# Side-chain swaps in a minibinder for a DUF2521 protein

The target is a DUF2521 domain-containing protein from Bacillaceae, possibly represented here by a single domain, and the binder is a 71-residue minibinder.

Target sequence: MDIETNIDTSFLTRRRERQIKFERSVLRELSLAILKKSVQNYFAGLLTNSGLLFDQVIEEGCYDVALEVYLLGSSYSRLGYYGKPIEEVKASSLEERRNFSKALQDFIAYWGAKLDEQNEERLESQCDAFVDHWFMEGFVKGKMKYKMRLH

Starting binder sequence: MQSKEARLAAWAALIKVKLRYVKALEEDDENADEYYEAYLFARDLYQKFVSGEITEEEFEEARERKPEYFQ

Modelled complex:
């Protein structure tokens, strides 16, 4: 009874290890300095005008969303490498990207000052743009890494 | 299942562990593998918490058993 179980366990373990190595390889190229500049680029106006606080907590939440969305974009890179048009990749990932944008909006609103309606709409727009940017960064870079077989 | 406030606080805790690992990768820190193990533990614990598989008390107890992971 152990042969099928052993084969299944060994195969799944090796598959998981390859996935982990791929993710580490992609993440190794990210820089916290680049993430910080990106956060400033997308959110500085809101931070300045709205009085948002907790620079460290909010920044770290933005960093995490960028990292996760980057990995999401990278996870679609294999399809793009084999020819799936970018429009289909964007359509396939739409709900996942919307979920990340909404999660970031909730995080910023919880840890920051309450926003008026105008700033809430701007926050939504900036979160969408931030997520879309990091998705495309991960997608493009992941295609390069997949081509180079950096696992 | 878990309150929104509890989920957001748990997420902030995971973020700290994750970013420590990311920084270690960037700096070629000799402790990067140890920080990766902490990240995997924290990620798994967070997922169990937000899914409702474990309670807030069980979540906190697990963190207290591995305090070095959440530094």
């Amino acid at each position: 009874m152990d042969i099928e179980t052993n084969i299944d366990t060994s195969f799944l373990t090796r598959r998981r290890e390859r996935q982990i190595k791929f993710e580490r390889s992609v993440l190794r190229e990210l820089s916290l300095a680049i993430l910080k500049k990106s956060v400033q680029n997308y959110f500085a106006g809101l931070l300045t005008n709205s009085g948002l606080l907790f620079d460290q907590v909010i920044e770290e939440g933005c960093y995490d969303v960028a990292l996760e969305v980057y990995l999401l974009g990278s996870s679609y890179s294999r399809l793009g490498y084999y020819g799936k048009p970018i429009e289909e990749v964007k359509a396939s990932s739409l709900e996942e990207r919307r979920n990340f944008s909404k999660a970031l909006q909730d995080f910023i609103a919880y840890w920051g000052a309450k926003l008026d309606e105008q700033n809430e709409e701007r926050l939504e727009s900036q979160c969408d743009a931030f997520v879309d940017h990091w998705f495309m960064e991960g997608f493009v870079k992941g295609k390069m890494k997949y081509k180079m077989r950096l696992h | 299942m878990q309150s929104k406030e509890a989920r957001l606080a748990a997420w902030a805790a995971l973020i700290k562990v994750k970013l420590r690992y990311v920084k270690a990768l960037e700096e070629d820190d000799e402790n990067a593998d140890e920080y990766y193990e902490a990240y995997l533990f924290a990620r798994d614990l967070y997922q169990k918490f937000v899914s409702g598989e474990i309670t807030e008390e069980e979540f906190e107890e697990a963190r207290e058993r591995k305090p070095e992971y959440f530094q």

The site on the target is mostly helical. One stretch, from Ile20 to Leu35, mixes arginines with leucines and includes the loop residues Leu30 and Ser31. Another, from Val57 to Glu68, sets the acidic Glu60, Asp64 and Glu68 among nonpolar side chains. A third offers Ala103, Asp106 and the aromatic Phe107, Tyr110 and Trp111. The binder meets this surface mainly through its first helix.

All structures and binding outcomes here come from a predictive model, and none is measured experimentally. Each candidate carries one swap in the binder and is compared with the reference, the best design up to that point.

## 1. Tryptophan 11 to aspartate

The swap p.Trp11Asp is predicted to weaken binding greatly. In the reference, the binder's Trp11 hydrogen-bonds to target Asp64 and lies against Val65, Ala103 and Phe107. Aspartate keeps no stable contact. It probably suffers both from being too short to cover the nonpolar patch and from bringing negative charge toward Asp64.

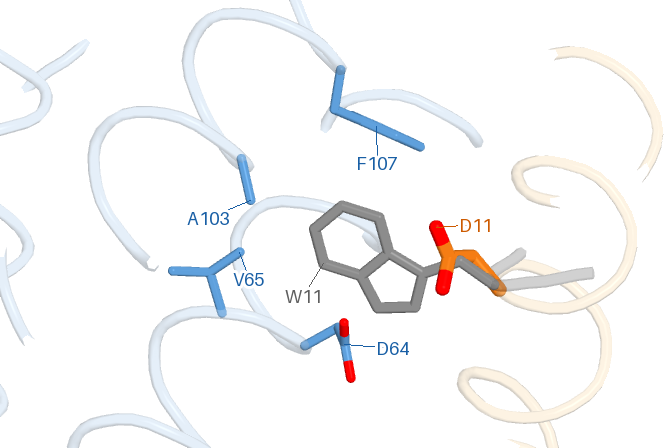
Close-up of p.Trp11Asp, with the old side chain in gray, the new one in orange and target Asp64, Val65, Ala103 and Phe107 in blue. The close-ups each come from a single predicted structure, whose polar contacts are dashed; some don't hold up in repeat predictions, and the text doesn't count them.

## 2. Leucine 25 to glutamine

Computed binding goes down with p.Leu25Gln. The leucine only grazes target Arg24, Leu27 and Arg28, whereas glutamine settles against Arg28. Farther along the helix, binder Lys4 and Glu5 lose their contacts with target Asp106 and Tyr110. A polar amide may suit this position less well than a hydrocarbon, although the local contacts do not establish why.

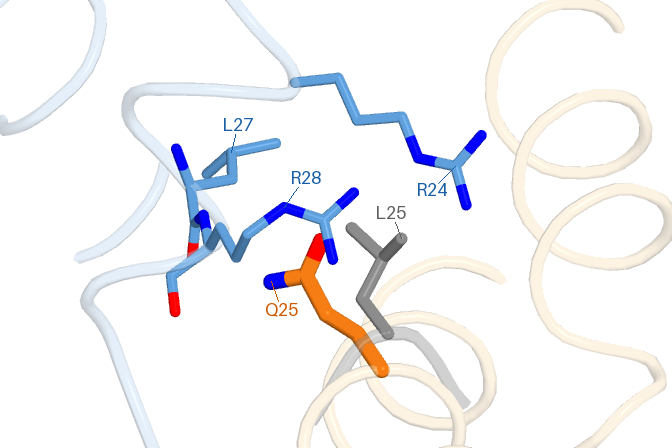
The p.Leu25Gln swap beside target Arg24, Leu27 and Arg28.

## 3. Tyrosine 21 to histidine

The candidate carrying p.Tyr21His is less likely to bind, by the model. The binder's tyrosine both rests against target Arg24 and hydrogen-bonds to it. Histidine preserves the packing but loses the bond, perhaps because its shorter side chain cannot place an acceptor where the tyrosine hydroxyl sits.

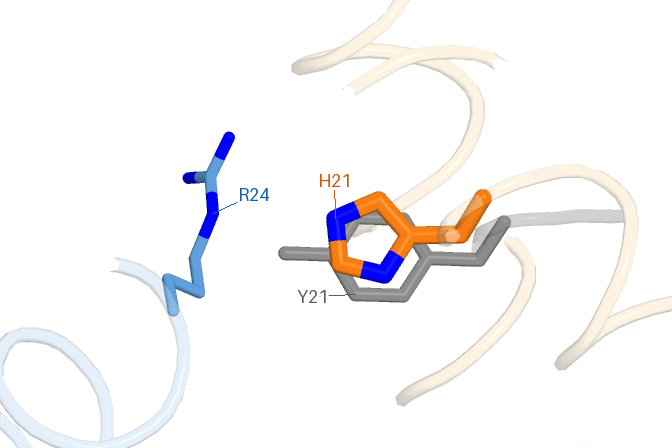
Position 21 of the binder in p.Tyr21His, with target Arg24.

## 4. Tryptophan 11 to arginine

With p.Trp11Arg, predicted binding is about unchanged, and the reference stays. Arginine gives up the tryptophan's packing on target Val65, Ala103 and Phe107 but forms a salt bridge with Asp64. The charge pair plausibly compensates for the lost nonpolar contact. Both tryptophan and arginine can donate a hydrogen bond to Asp64, which a charged aspartate cannot.

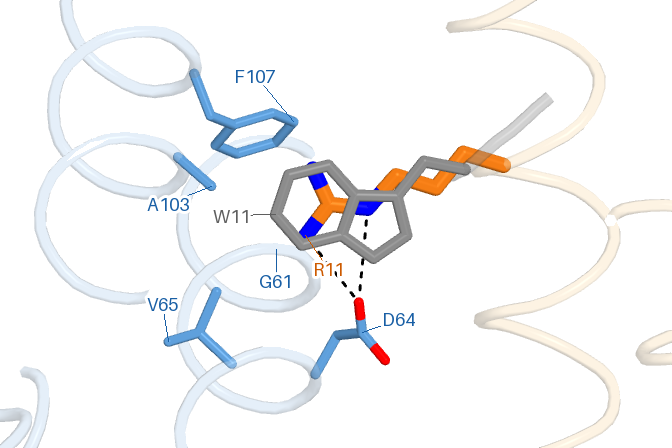
The p.Trp11Arg swap among target Gly61, Asp64, Val65, Ala103 and Phe107.

## 5. Lysine 18 to phenylalanine

The swap p.Lys18Phe is computed to be highly unfavorable. In the reference, binder Lys18 lies along target Asp64 and forms salt bridges with Asp64 and Glu68. With phenylalanine, the model cannot place the binder with confidence, so no new contacts can be described. Removing the positive partner of these carboxylates is a likely cause.

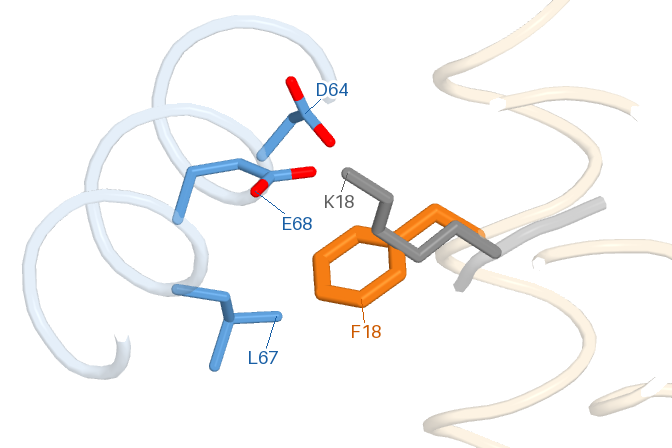
Close-up of p.Lys18Phe with target Asp64, Leu67 and Glu68.

## 6. Tyrosine 21 to aspartate

Introducing p.Tyr21Asp is expected to reduce affinity. Aspartate makes a salt bridge with target Arg24, but the ring's packing against that residue disappears. Read alongside histidine, this suggests that tyrosine succeeds by combining packing with a polar bond, since neither replacement supplies both.

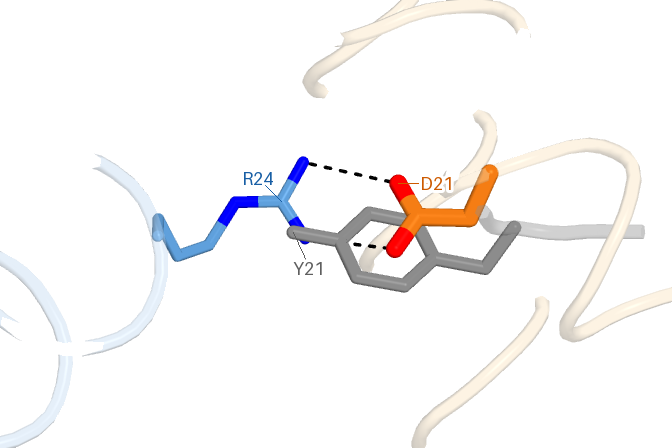
The p.Tyr21Asp swap next to target Arg24.

## 7. Leucine 19 to tyrosine

Computed binding goes down sharply with p.Leu19Tyr. The binder's leucine fits against target Glu60 and Tyr63, while tyrosine retains only Tyr63. The longer, rigid ring may fit this space poorly, though that small change in contacts does not fully explain so large an effect.

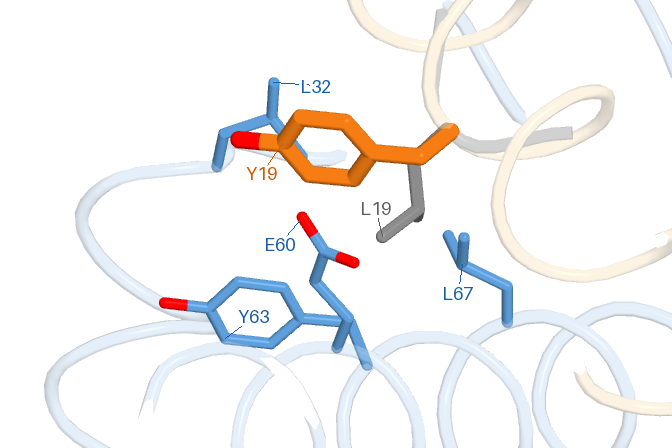
The p.Leu19Tyr swap with target Leu32, Glu60, Tyr63 and Leu67.

## 8. Valine 22 to methionine

The swap p.Val22Met is predicted to weaken binding. Valine just brushes target Leu32 and Leu67, whereas methionine reaches Leu27, Leu30, Leu32 and Leu67. The added nonpolar contact looks attractive and does not account for the result. Crowding, or the cost of ordering a flexible side chain, may outweigh it.

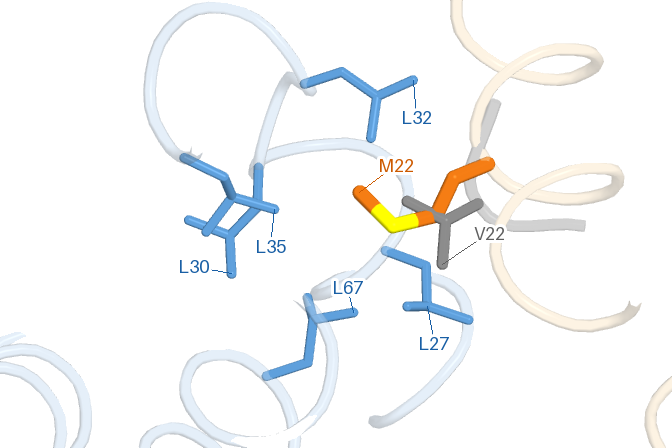
The p.Val22Met swap amid target Leu27, Leu30, Leu32, Leu35 and Leu67.

## 9. Lysine 23 to valine

For p.Lys23Val, the model expects essentially the same affinity, so the starting design remains the reference. Both side chains rest on target Leu32. The lysine presumably contributes through its hydrocarbon stem, a role that valine can fill without a charge.

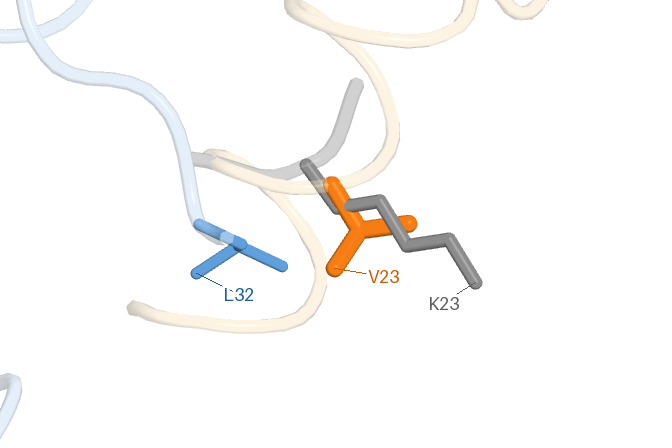
Close-up of p.Lys23Val against target Leu32.

## 10. Alanine 12 to proline

The swap p.Ala12Pro is predicted to strengthen binding greatly, and this candidate becomes the reference. Proline keeps the alanine's contacts with target Phe107 and Trp111 and adds Val57. The binder also shifts: the backbone of its Leu8 gains a hydrogen bond to target Trp111, its Ala9 meets Tyr110, and its Val22 settles on Leu67.

Proline usually disrupts a helix because it lacks the amide hydrogen that bonds to the carbonyl four residues earlier. Here that carbonyl belongs to binder Leu8, so proline may free it to bond with the target. The benefit could come from this bond, the ring's packing and the new seating together.

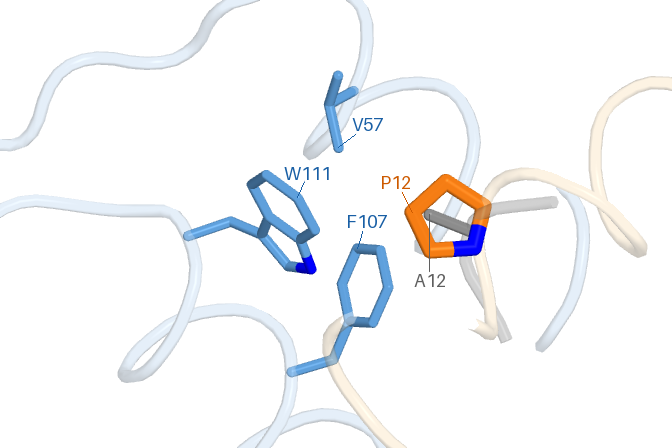
The p.Ala12Pro swap with target Val57, Phe107 and Trp111.

## 11. Leucine 8 to glutamate

On the new reference, p.Leu8Glu is computed to be unfavorable. The leucine lies against target Asp106, Phe107 and Tyr110. Glutamate preserves the backbone bond to Trp111 and still touches Asp106 and Tyr110, but it loses Phe107 and puts its negative charge near Asp106. Repulsion and poorer nonpolar packing probably both contribute.

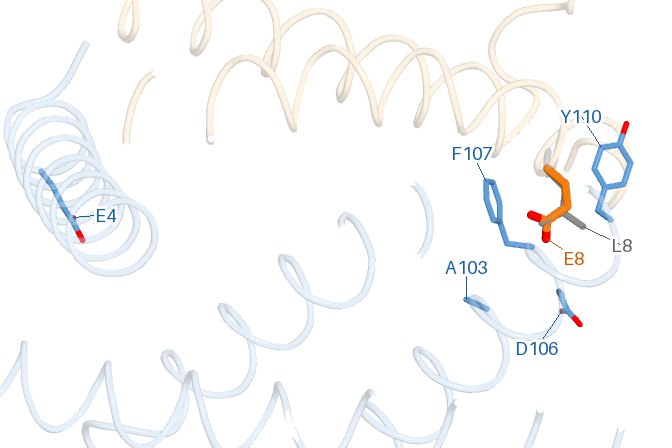
The p.Leu8Glu swap near target Glu4, Ala103, Asp106, Phe107 and Tyr110.

## 12. Glutamine 47 to lysine

Computed binding holds roughly steady with p.Gln47Lys, which is not carried forward. This glutamine, on the binder's second helix, only skims target Thr9 and Leu12, and lysine finds no lasting partner. The position appears peripheral to the interface.

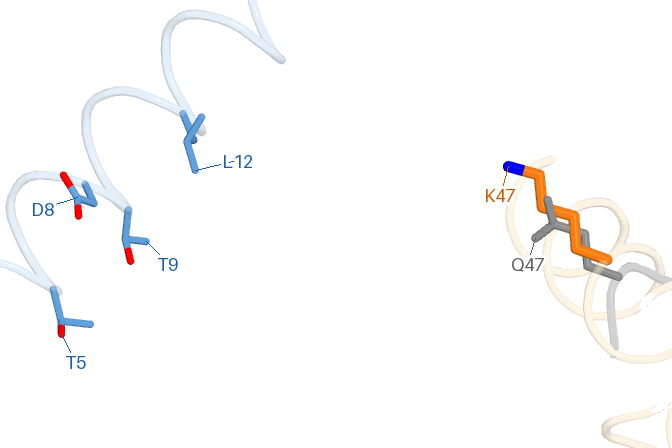
Close-up of p.Gln47Lys with target Thr5, Asp8, Thr9 and Leu12.

## 13. Glutamate 5 to methionine

The p.Glu5Met candidate is about as likely to bind as the reference, by the model, and does not replace it. Glutamate and methionine each lie against target Tyr110. That contact seems to need only a side chain to rest on the ring, with little regard for charge.

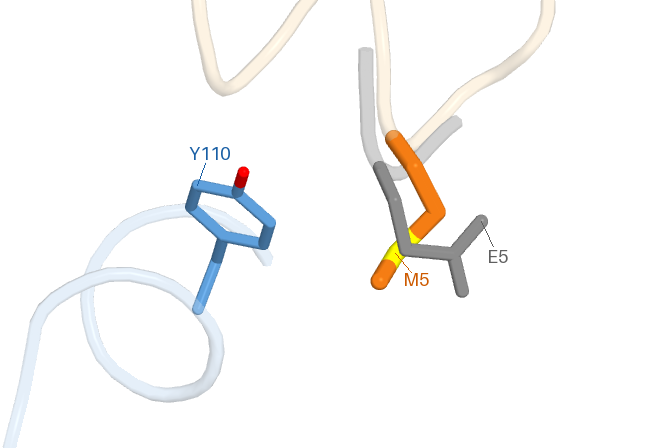
The p.Glu5Met swap beside target Tyr110.

## 14. Valine 22 to alanine

The swap p.Val22Ala is computed to be roughly neutral, leaving the reference in place. Valine now packs against target Leu67. Alanine hardly reaches it, and the binder shifts, with its Lys4 regaining packing on target Asp106. Position 22 appears to tolerate trimming better than enlargement, although methionine is tested only on the starting design.

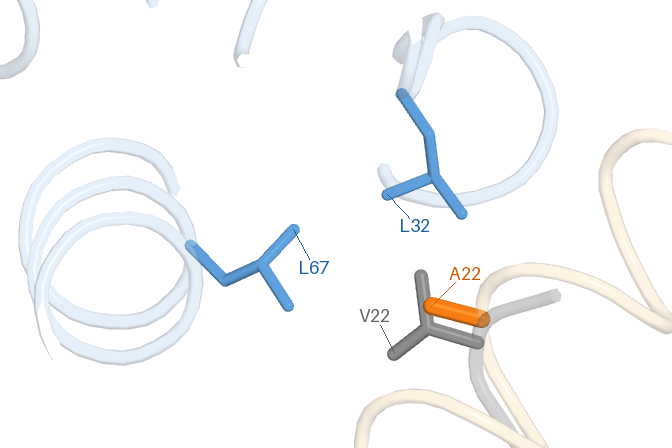
The p.Val22Ala swap with target Leu32 and Leu67.

## 15. Lysine 18 to leucine

A large reduction in affinity is expected from p.Lys18Leu. Leucine packs on target Leu67 but cannot form the salt bridges with Asp64 and Glu68. The binder moves, and its Tyr21 loses the hydrogen bond to target Arg24. Aromatic and aliphatic replacements both fare badly here, which points to the lysine's charge as the important feature.

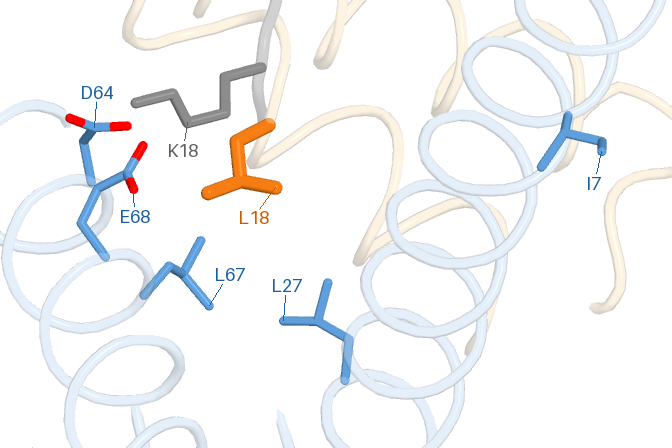
Close-up of p.Lys18Leu with target Ile7, Leu27, Asp64, Leu67 and Glu68.

## 16. Arginine 43 to lysine

Predicted binding changes little with p.Arg43Lys, and the reference is kept. The arginine, on the binder's second helix, touches target Leu12 but sits near the like-charged target Arg15. Lysine has no persistent contact. The lost packing and relieved repulsion may cancel, or both may be minor.

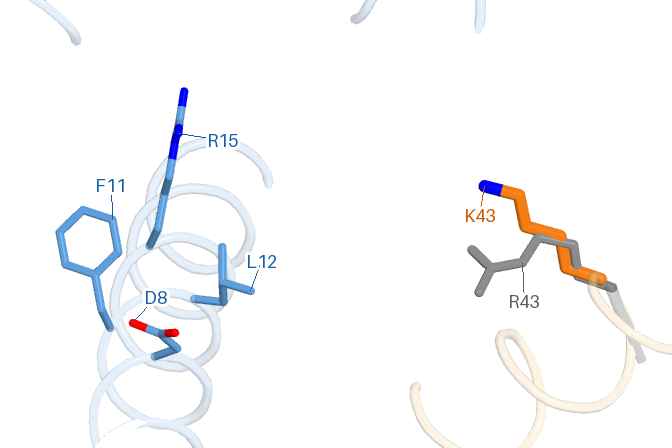
The p.Arg43Lys swap near target Asp8, Phe11, Leu12 and Arg15.

## 17. Glutamate 26 to tryptophan

The swap p.Glu26Trp is expected to enhance affinity, and it joins Pro12 in the reference. Glutamate touches target Ser31 and hydrogen-bonds to the backbone of Leu32. Tryptophan spreads across target Leu30, Ser31, Leu32 and Leu35, with hydrogen bonding to the backbone of Leu27 and Leu30. The binder shifts, and its Asp28 loses a salt bridge with target Arg28. Covering the leucine-rich loop while still bonding to its backbone apparently outweighs that loss.

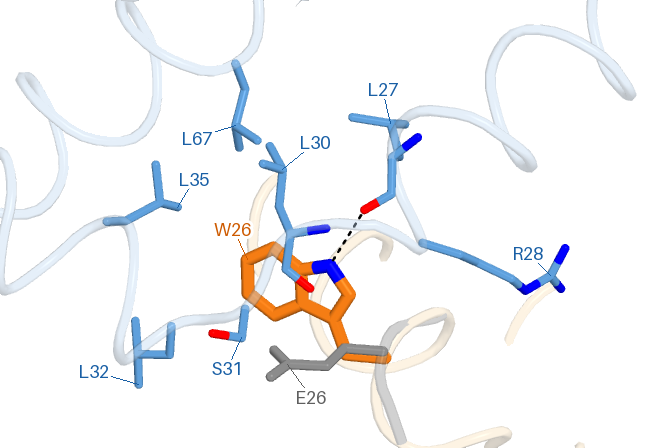
The p.Glu26Trp swap with target Leu27, Arg28, Leu30, Ser31, Leu32, Leu35 and Leu67.

## 18. Leucine 25 to isoleucine

With p.Leu25Ile, computed binding stays about level, so leucine is retained. In the current reference it packs on target Arg24 and Leu27, while isoleucine packs on Arg24 and Arg28. Together with the earlier glutamine result, this suggests that nonpolar character matters more here than exact branching.

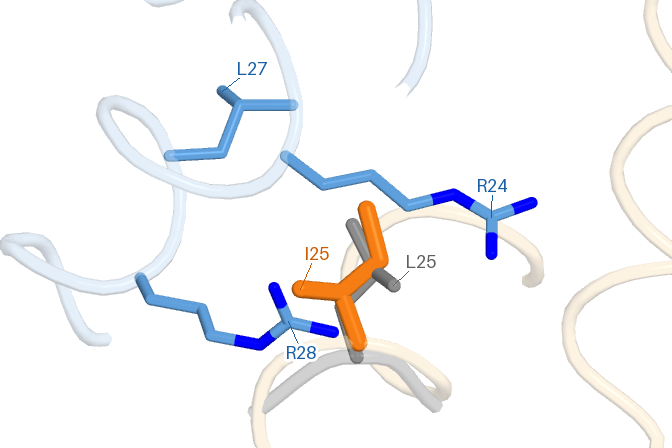
Close-up of p.Leu25Ile with target Arg24, Leu27 and Arg28.

## 19. Alanine 9 to aspartate

The swap p.Ala9Asp is predicted to leave binding much as it is, and it is not adopted. Aspartate maintains the alanine's packing on target Tyr110 and adds a hydrogen bond to it. The bond may only repay the cost of drawing water away from the carboxylate.

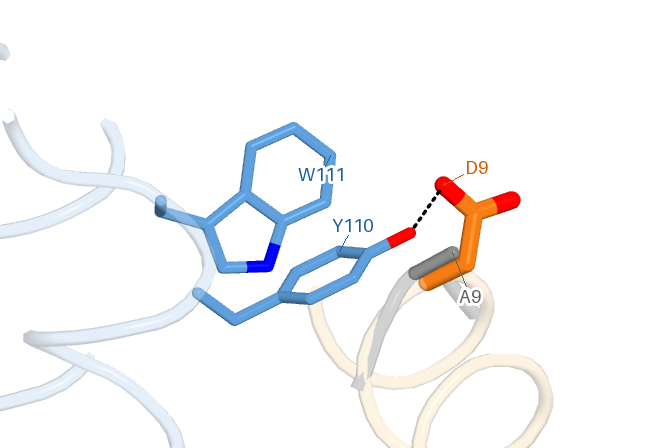
The p.Ala9Asp swap beside target Tyr110 and Trp111.

## The resulting design

The best design overall combines p.Ala12Pro and p.Glu26Trp. It is predicted to bind far more strongly than the starting binder, and the model is confident in its interface.

Final binder sequence: MQSKEARLAAWPALIKVKLRYVKALWEDDENADEYYEAYLFARDLYQKFVSGEITEEEFEEARERKPEYFQ

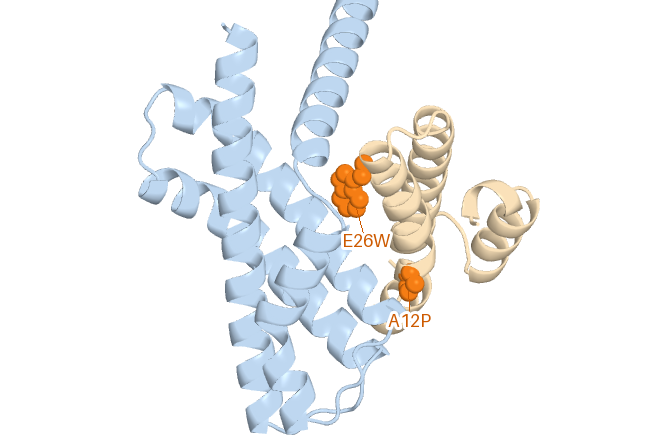
The whole final complex, with the target in pale blue, the binder in pale orange and the side chains that differ from the start as orange spheres.

## What the target wants from a binder

The predictions favor a first helix that carries a positive charge between nonpolar anchors. At the target's aromatic patch of Phe107, Tyr110 and Trp111, they favor leucine at binder position 8 and proline at 12. Position 11 suits a long hydrogen-bond donor for target Asp64, either tryptophan or arginine, and position 18 suits lysine, paired with target Asp64 and Glu68. Binder Ile15 packs between these regions, though no swap tests it.

Farther along the binder, the model prefers leucine at 19, tyrosine at 21 to pack on and bond with target Arg24, a small side chain at 22, and leucine or isoleucine at 25. Tryptophan at 26 covers the target's leucine-rich loop. Binder positions 5, 9, 23, 43 and 47 tolerate the swaps tried.

The predictions argue against acidic residues at binder positions 8 and 11, nonpolar replacements for Lys18, added bulk at 19 or 22, histidine or aspartate at 21, and glutamine at 25.